User: The target is a histidine kinase from Actinomycetes, possibly just one domain of it. Its sequence is: MRLVSDPVHDEVDLSASAEELNRLADAVARGEGLLASSPDSDALAGIEVRSTPGPGVLVRLDSARQYLVISGDSAGRAVLADNLRDMASAEDGGHLHVEYPGHGYLAEGSVPLVVNSPHGGMPAGRAGGRSLG

The starting design, a 94-residue minibinder, is: MKLLYYKIMTEKVKDLDGEEYTMVEIRGRFELDDGESISASLIAWFTEEDGKYYLEAIMISYGGANEELFEKYEDKMIEVLLKIYEEEVLPKLQ

Predicted structure:
């Protein structure tokens, strides 16, 4: 699992296998977890998942610890987990842009999280994107 | 709506059957009319033969849970990202 922060543009890229995305989804749904990323000079150390009263899910960068912190209520976390599981089964090499306001279960002020597909296949159909020909 | 920034990423990738492509992503962050922002990516897949690239597919990816919001701005985002693709990506691949 690789987690790269873009400090200039305040966004985070997540690249993970289908298995790792499903493990993250399980942690998000459970509201508890600490998942380490692979070592890299430009990578965050990992993801921490917490249960909180909400409302919604806050995605924030803890720059002191170099962790992405995902916290929120049960309802919001369940939606995020479902989106992560859908991406783990992606039919193409697209991206899931987990960001406010497009993902309404997110709290305002969340750091944009881009979840990359676990593979690089061309689209055969539409799943979170639109083919342009 | 206006483009706040973009970045271009190029990567060699494989599909589930092991077929290799060069994938070029143009990721844009856009400021909406109400001052909030969203991201979208134009993604192009190329095969390579003897240093020459052949476009196999191109898509817009936004993965949003709020499809009505993306539908409102989608055509404008495509226009901006396609212009970047034509001006900055295609010339470097030919």
């Amino acid at each position: 699992m690789r987690l790269v922060s873009d400090p200039v543009h305040d966004e985070v890229d997540l690249s993970a296998s289908a298995e790792e995305l499903n493990r993250l989804a399980d942690a998000v749904a459970r509201g508890e977890g600490l998942l380490a990323s692979s070592p890299d000079s430009d990578a965050l150390a990992g993801i921490e998942v917490r249960s909180t009263p909400g409302p919604g899910v806050l995605v924030r960068l803890d720059s002191a610890r170099q962790y992405l912190v995902i916290s929120g209520d049960s309802a919001g976390r369940a939606v995020l987990a479902d989106n992560l599981r859908d991406m783990a089964s992606a039919e193409d090499g697209g991206h899931l842009h987990v960001e406010y306001p497009g993902h309404g279960y997110l709290a305002e002020g969340s750091v944009p999280l881009v979840v990359n597909s676990p593979h690089g296949g061309m689209p055969a159909g539409r799943a979170g994107g639109r083919s342009l020909g | 709506m206006k483009l706040l920034y973009y970045k271009i990423m190029t990567e060699k990738v494989k599909d589930l059957d092991g077929e290799e492509y060069t994938m070029v992503e143009i990721r844009g962050r856009f400021e909406l009319d109400d001052g909030e922002s969203i991201s979208a990516s134009l993604i192009a897949w190329f095969t390579e033969e003897d240093g020459k690239y052949y476009l196999e597919a191109i898509m817009i990816s936004y993965g949003g849970a709020n499809e009505e919001l993306f539908e409102k701005y989608e055509d404008k985002m495509i226009e901006v990202l396609l212009k970047i693709y034509e001006e900055e990506v295609l010339p470097k691949l030919q």

Where does it sit?

Model: Its four-stranded sheet, with nearby loops and a helix, lies against target strands carrying E11, D13, H95 and H97, and against loops around P101 and M122. All structures and binding effects here are computed, and none is measured.

User: Binder G63, in a loop, makes backbone hydrogen bonds to target H103 and G128. Tell me plainly whether G63L is predicted to help or harm binding.

Model: It harms predicted binding badly, and no reliable pose emerges. The loop may need glycine's flexibility, or lack room for leucine.

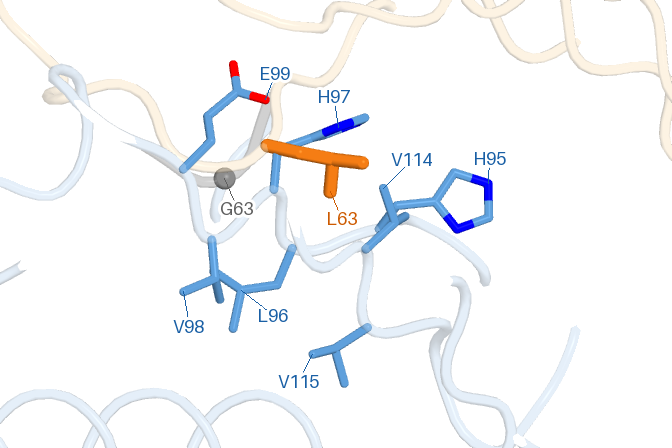
G63L overlaid on the parent's pose near target H95, H97 and E99, with the old side chain gray, the new one orange and target residues blue. These views use one predicted model apiece and draw its polar contacts as dashes; the text counts only contacts that most of the models share.

User: Binder D15, on strand 1, only grazes target H119, G120 and G121. Does D15M leave predicted binding unchanged?

Model: No, it drops sharply, and the binder has no dependable placement. Such faint contacts don't explain the loss.

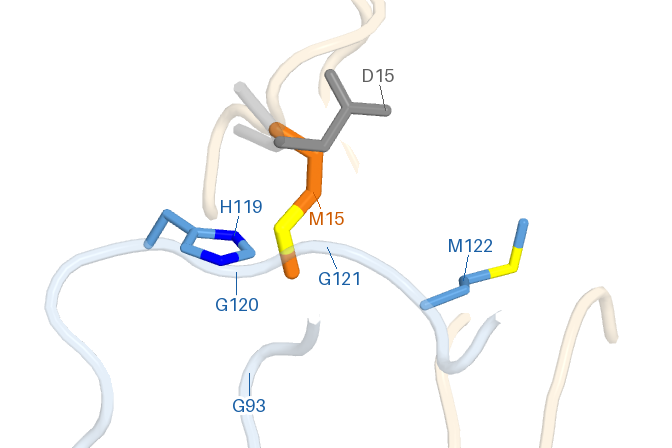
D15M overlaid on the parent's pose near target H119, G120 and G121.

User: Binder W45, on strand 3, rests on target G93, G121, M122 and P123 and hydrogen-bonds to the G120 backbone. Would W45F be expected to bind weaker than the parent sequence, or stronger?

Model: Much weaker, most likely, with no trustworthy pose. Phenylalanine has a smaller ring and lacks the indole NH, so it probably can neither cover this glycine-rich patch nor bond to its exposed backbone.

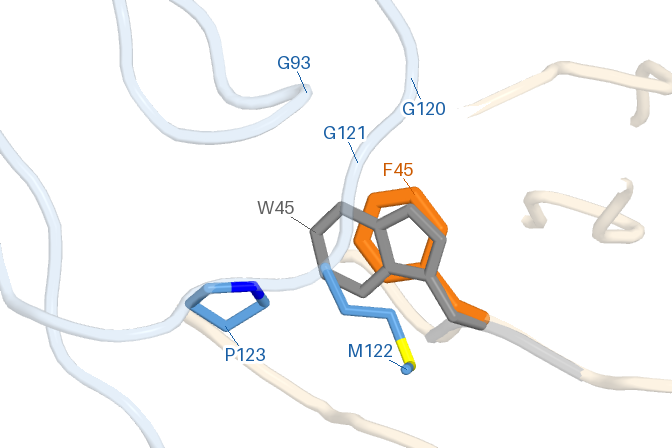
W45F overlaid on the parent's pose near target G93, G120, M122 and P123.

User: Binder S61, on strand 4, hydrogen-bonds to the target's H95 backbone, and loop residue A65 leans on target H103. Does S61V+A65D help or harm in the predictions?

Model: It helps, and this candidate becomes the parent sequence. V61 packs against H95, while D65 stays on H103 and adds a backbone hydrogen bond with G102. Binder Y5 loses its bond to target H9, and binder I58 lets go of L132. Valine's preference for strands or a better-anchored loop could explain the gain, but neither mutation can be credited alone.

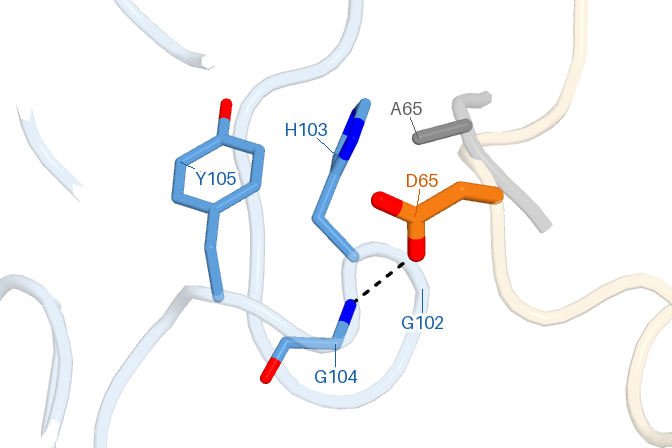
A65D beside target G102 and H103.

User: Binder L16, in a loop, lies against target H119. Is computed binding unchanged by L16K?

Model: No, it goes down. K16 still meets H119 and also reaches target E91, though without a salt bridge. Compact, nonpolar leucine may suit the histidine ring better than a flexible, charged chain.

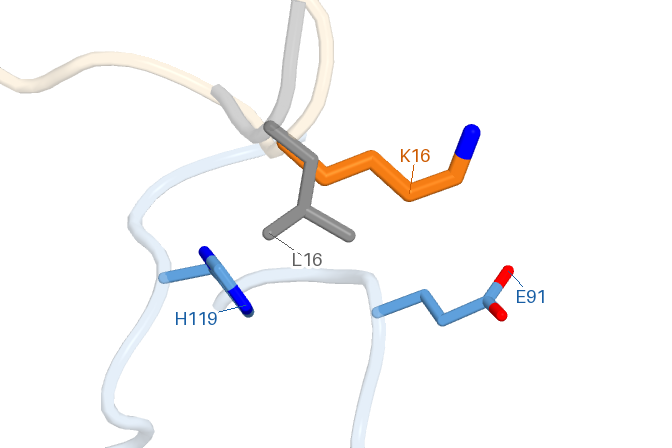
L16K beside target E91 and H119.

User: In the current parent, binder S41 on strand 3 only brushes target H95 and H97. Is S41A predicted to bind weaker or stronger?

Model: Far weaker, with no convincing pose. Alanine lacks only the hydroxyl, which bonds to H97 in the starting design, so a small polar group may matter beside these histidines.

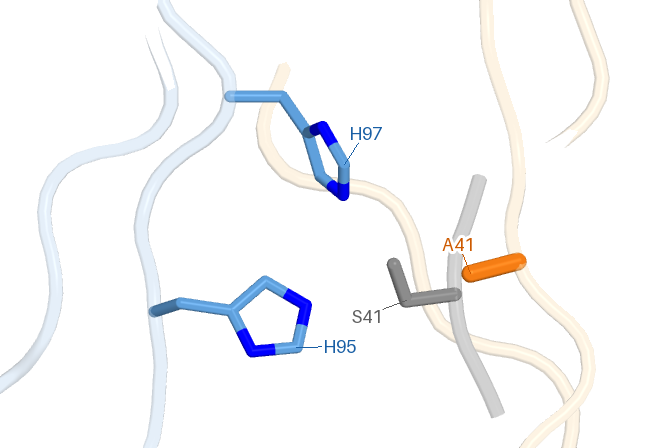
S41A beside target H95 and H97.

User: Binder L16 touches target H119, and L69, in the helix, sits on target P101. Plainly, is L16K+L69I expected to help or harm?

Model: Harm. K16 again meets E91 and H119, while I69 scarcely reaches P101. Binder D65 and F70 lose their packing on H103 and G102, though I58 regains L132. L16K is unfavorable by itself, so the share due to L69I is unclear.

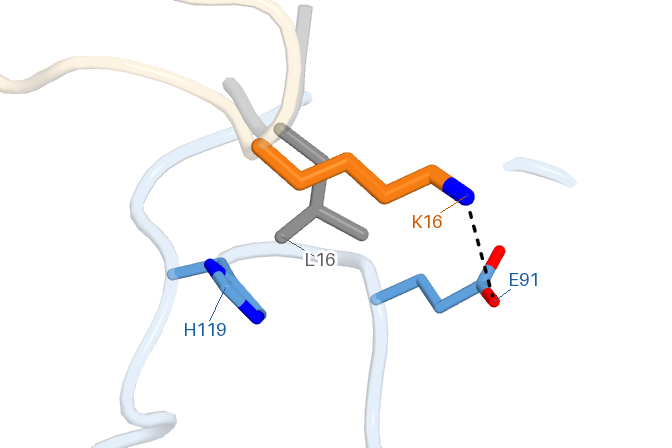
L16K beside target E91 and H119.

User: Binder D15 now skims target H119 and G121. Does D15Q leave predicted binding as it is?

Model: No, it falls. The binder adopts a different pose, with Q15 hydrogen-bonding to the backbone of target G102 and G104. Since methionine also fares poorly, aspartate's charge or short length may help maintain the original arrangement.

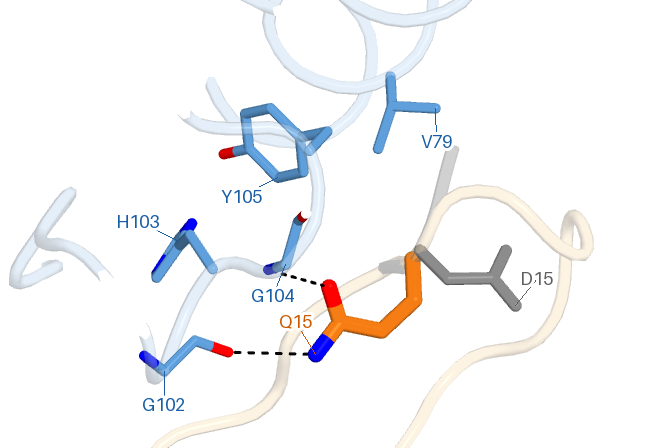
D15Q near target G102 and G104, with the old binder overlaid on the new pose.

User: Binder R29, on strand 2, lightly touches target P112, and Y62, on strand 4, grazes target H97, L132 and G133. Would R29K+Y62R be modelled as weaker or stronger?

Model: Much weaker, and no pose can be trusted. Replacing an aromatic ring with a charge might disturb the binder's sheet, but the contacts don't single out either mutation.

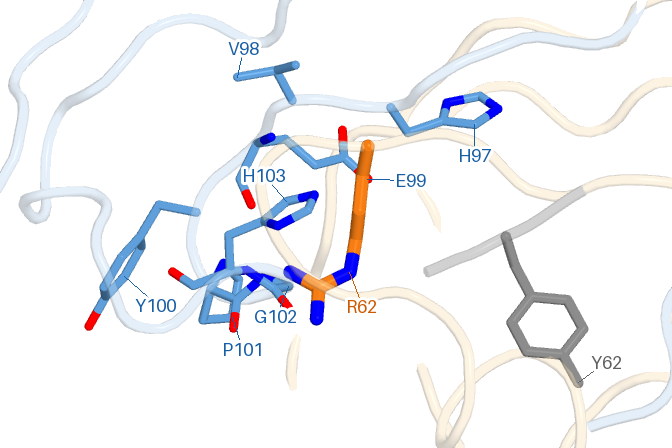
Y62R overlaid on the parent's pose near target H97, E99 and P101.

User: Binder K14, on strand 1, pairs its backbone with target G120, while helix residue E74 now has no lasting target contact. Does K14V+E74D help or harm the prediction?

Model: It harms it greatly, leaving the pose uncertain. Valine could in principle keep a backbone bond, so the contacts offer no clear cause. Aspartate's poorer fit in helices is one possibility.

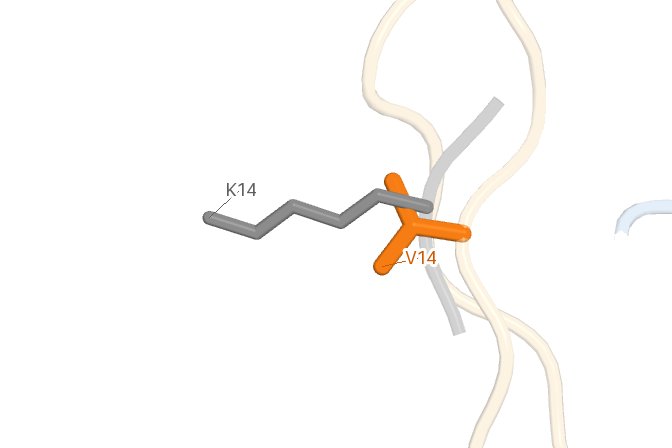
K14V, with no target residue near enough to be drawn.

User: Binder M23, on strand 2, makes only glancing contact with target G93 and G120. Does M23K leave computed binding unchanged?

Model: No, it goes up markedly, and M23K joins S61V+A65D in the parent sequence. K23 hydrogen-bonds to the G93 backbone. Binder S39 now packs on H97 and S41 bonds to H95, while N66 loses its packing on G102. Lysine's amine can donate to an exposed carbonyl as methionine cannot, which probably helps seat the sheet.

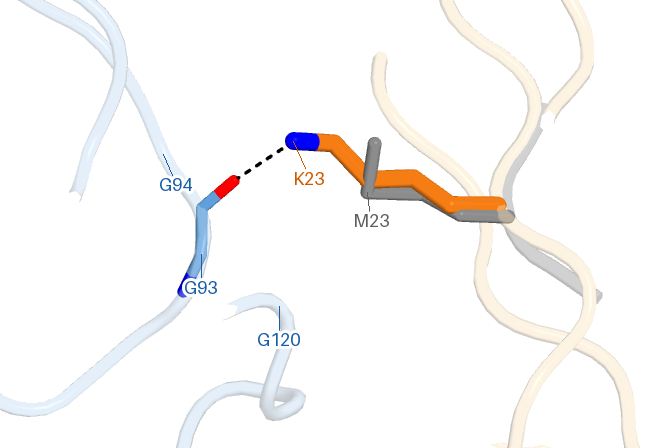
M23K beside target G93, G94 and G120.

User: Binder A40, on strand 3, has no consistent contact with the target. Would A40G be expected to bind weaker or stronger?

Model: Far weaker, most likely. G40 just grazes H97 and binder K7 gains contact with H9, but binder S39, I43 and D65 lose their packing on H97, H95 and H103, respectively. Glycine probably loosens a strand that presents several interface residues.

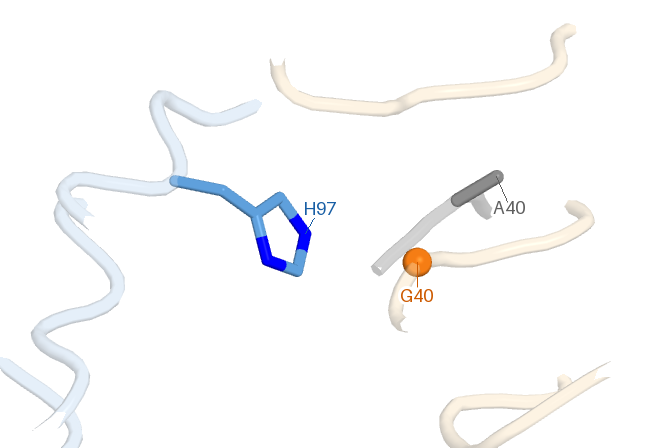
A40G near target H97.

User: Binder M59, on strand 4, lies against target D92 and P123. Tell me whether M59R is predicted to help or harm.

Model: Neither, really, so the parent keeps M59. R59 retains that packing and adds a salt bridge with D92. Binder I58 and L82 also gain contact with L132, and N66 with G102. The new charge pair may only repay the cost of shedding water.

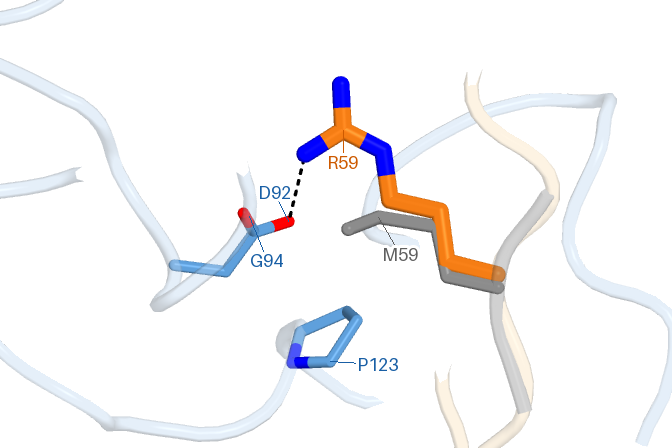
M59R beside target D92 and P123.

User: Binder K14 has its backbone bond with target G120. R27, on strand 2, forms salt bridges with target E11 and D13 and lies across H97 and V114. Does predicted binding stay level with K14M+R27E?

Model: No, it plunges, and no credible pose remains. Glutamate facing acidic residues should be repelled, although K14M may contribute too.

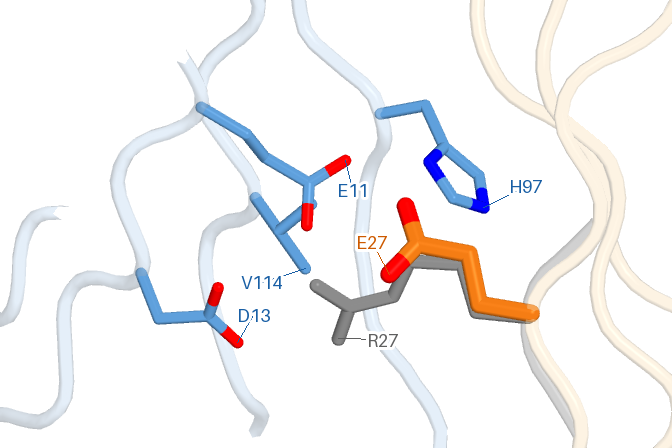
R27E overlaid on the parent's pose near target E11, D13, H97 and V114.

User: Binder E25, on strand 2, both packs against and hydrogen-bonds to target H95, while loop residue G64 skims target G102 and H103. Is E25L+G64L expected to be weaker or stronger?

Model: Much weaker, without a settled pose. Leucine cannot make the side-chain bond to H95, and at position 64 it may strain the loop. Either could be responsible.

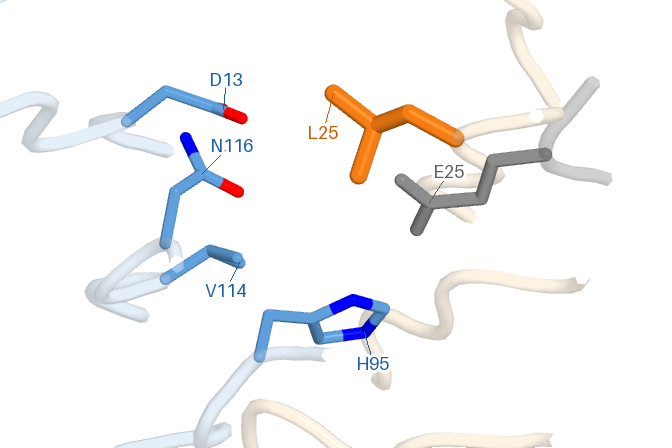
E25L overlaid on the parent's pose near target D13, H95 and V114.

User: Take binder R27 again, paired with target E11 and D13 and resting on H97 and V114. Does R27L alone help or harm predicted binding?

Model: It harms it severely. The salt bridges vanish, and L27 hardly reaches E11, H97 or V114. Binder Y5 picks up E11 and R29 packs on P112, but S39 loses its packing on H97. This acidic patch seems to need a long, positive side chain, which fits the candidate containing R27E as well.

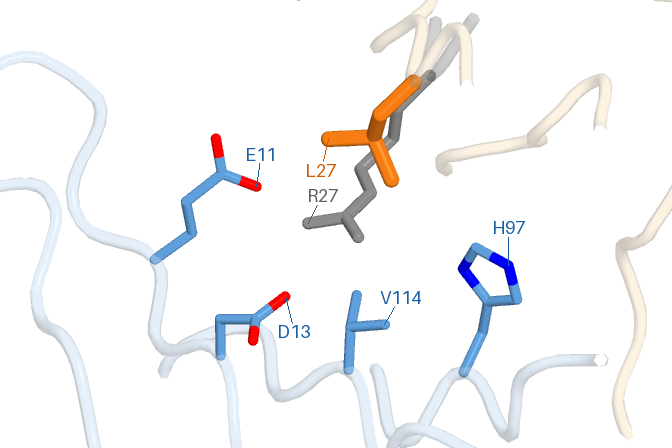
R27L beside target E11, D13, H97 and V114.

User: Binder K23 bonds to the target's G93 backbone, and A57, on strand 4, nestles against target M122 and P123. Does K23Y+A57G leave modelled binding unchanged?

Model: No, it drops steeply, and the pose shifts. Y23 packs on M122 and P123 and bonds to the P123 backbone, while G57 makes no steady contact. Binder E36, I43 and I58 gain contacts, but V13, K14 and L16 lose their hold on target G120 and H119. Tyrosine's bulk, the missing methyl group or both may move the binder off that loop.

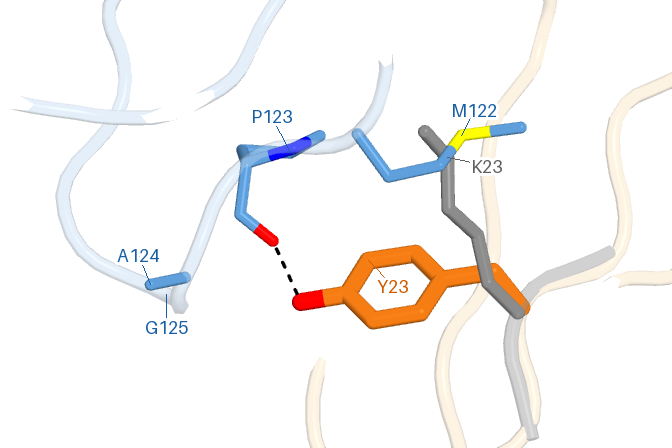
K23Y near target M122 and P123, with the old binder overlaid on the new pose.

User: Which design is best overall?

Model: The one carrying M23K+S61V+A65D, which has a confidently modelled interface and is predicted to bind far better than the start. Its sequence is: MKLLYYKIMTEKVKDLDGEEYTKVEIRGRFELDDGESISASLIAWFTEEDGKYYLEAIMIVYGGDNEELFEKYEDKMIEVLLKIYEEEVLPKLQ

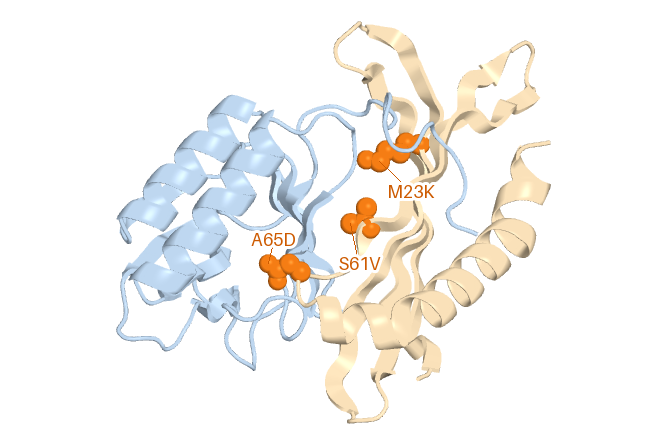
The final complex, with the target pale blue, the binder pale orange and the side chains that differ from the start as orange spheres.

User: What does this target want from a binder?

Model: The predictions favor a firm sheet with polar groups in specific places. Binder position 27 wants arginine facing target E11 and D13, with K7 pairing with D6 and E11 nearby. Position 23 favors lysine donating to the G93 backbone, and position 45 favors tryptophan covering the target loop from G120 to P123.

Target H95 and H97 appear to suit a mix of hydrogen bonding, from binder S41 and E25, and nonpolar packing, from I43 and V61. The support for V61 comes only together with D65, which contacts target G102 and H103. Leucine is preferred at binder position 16, against H119, while position 59 accepts methionine or arginine.

The predictions argue against removing the positive charge at 27, shrinking W45, putting leucine in place of G63 or introducing glycine at 40. They also favor keeping D15, despite how little it touches. Extra contacts alone are a poor guide, since several candidates gain them with no rise in predicted binding.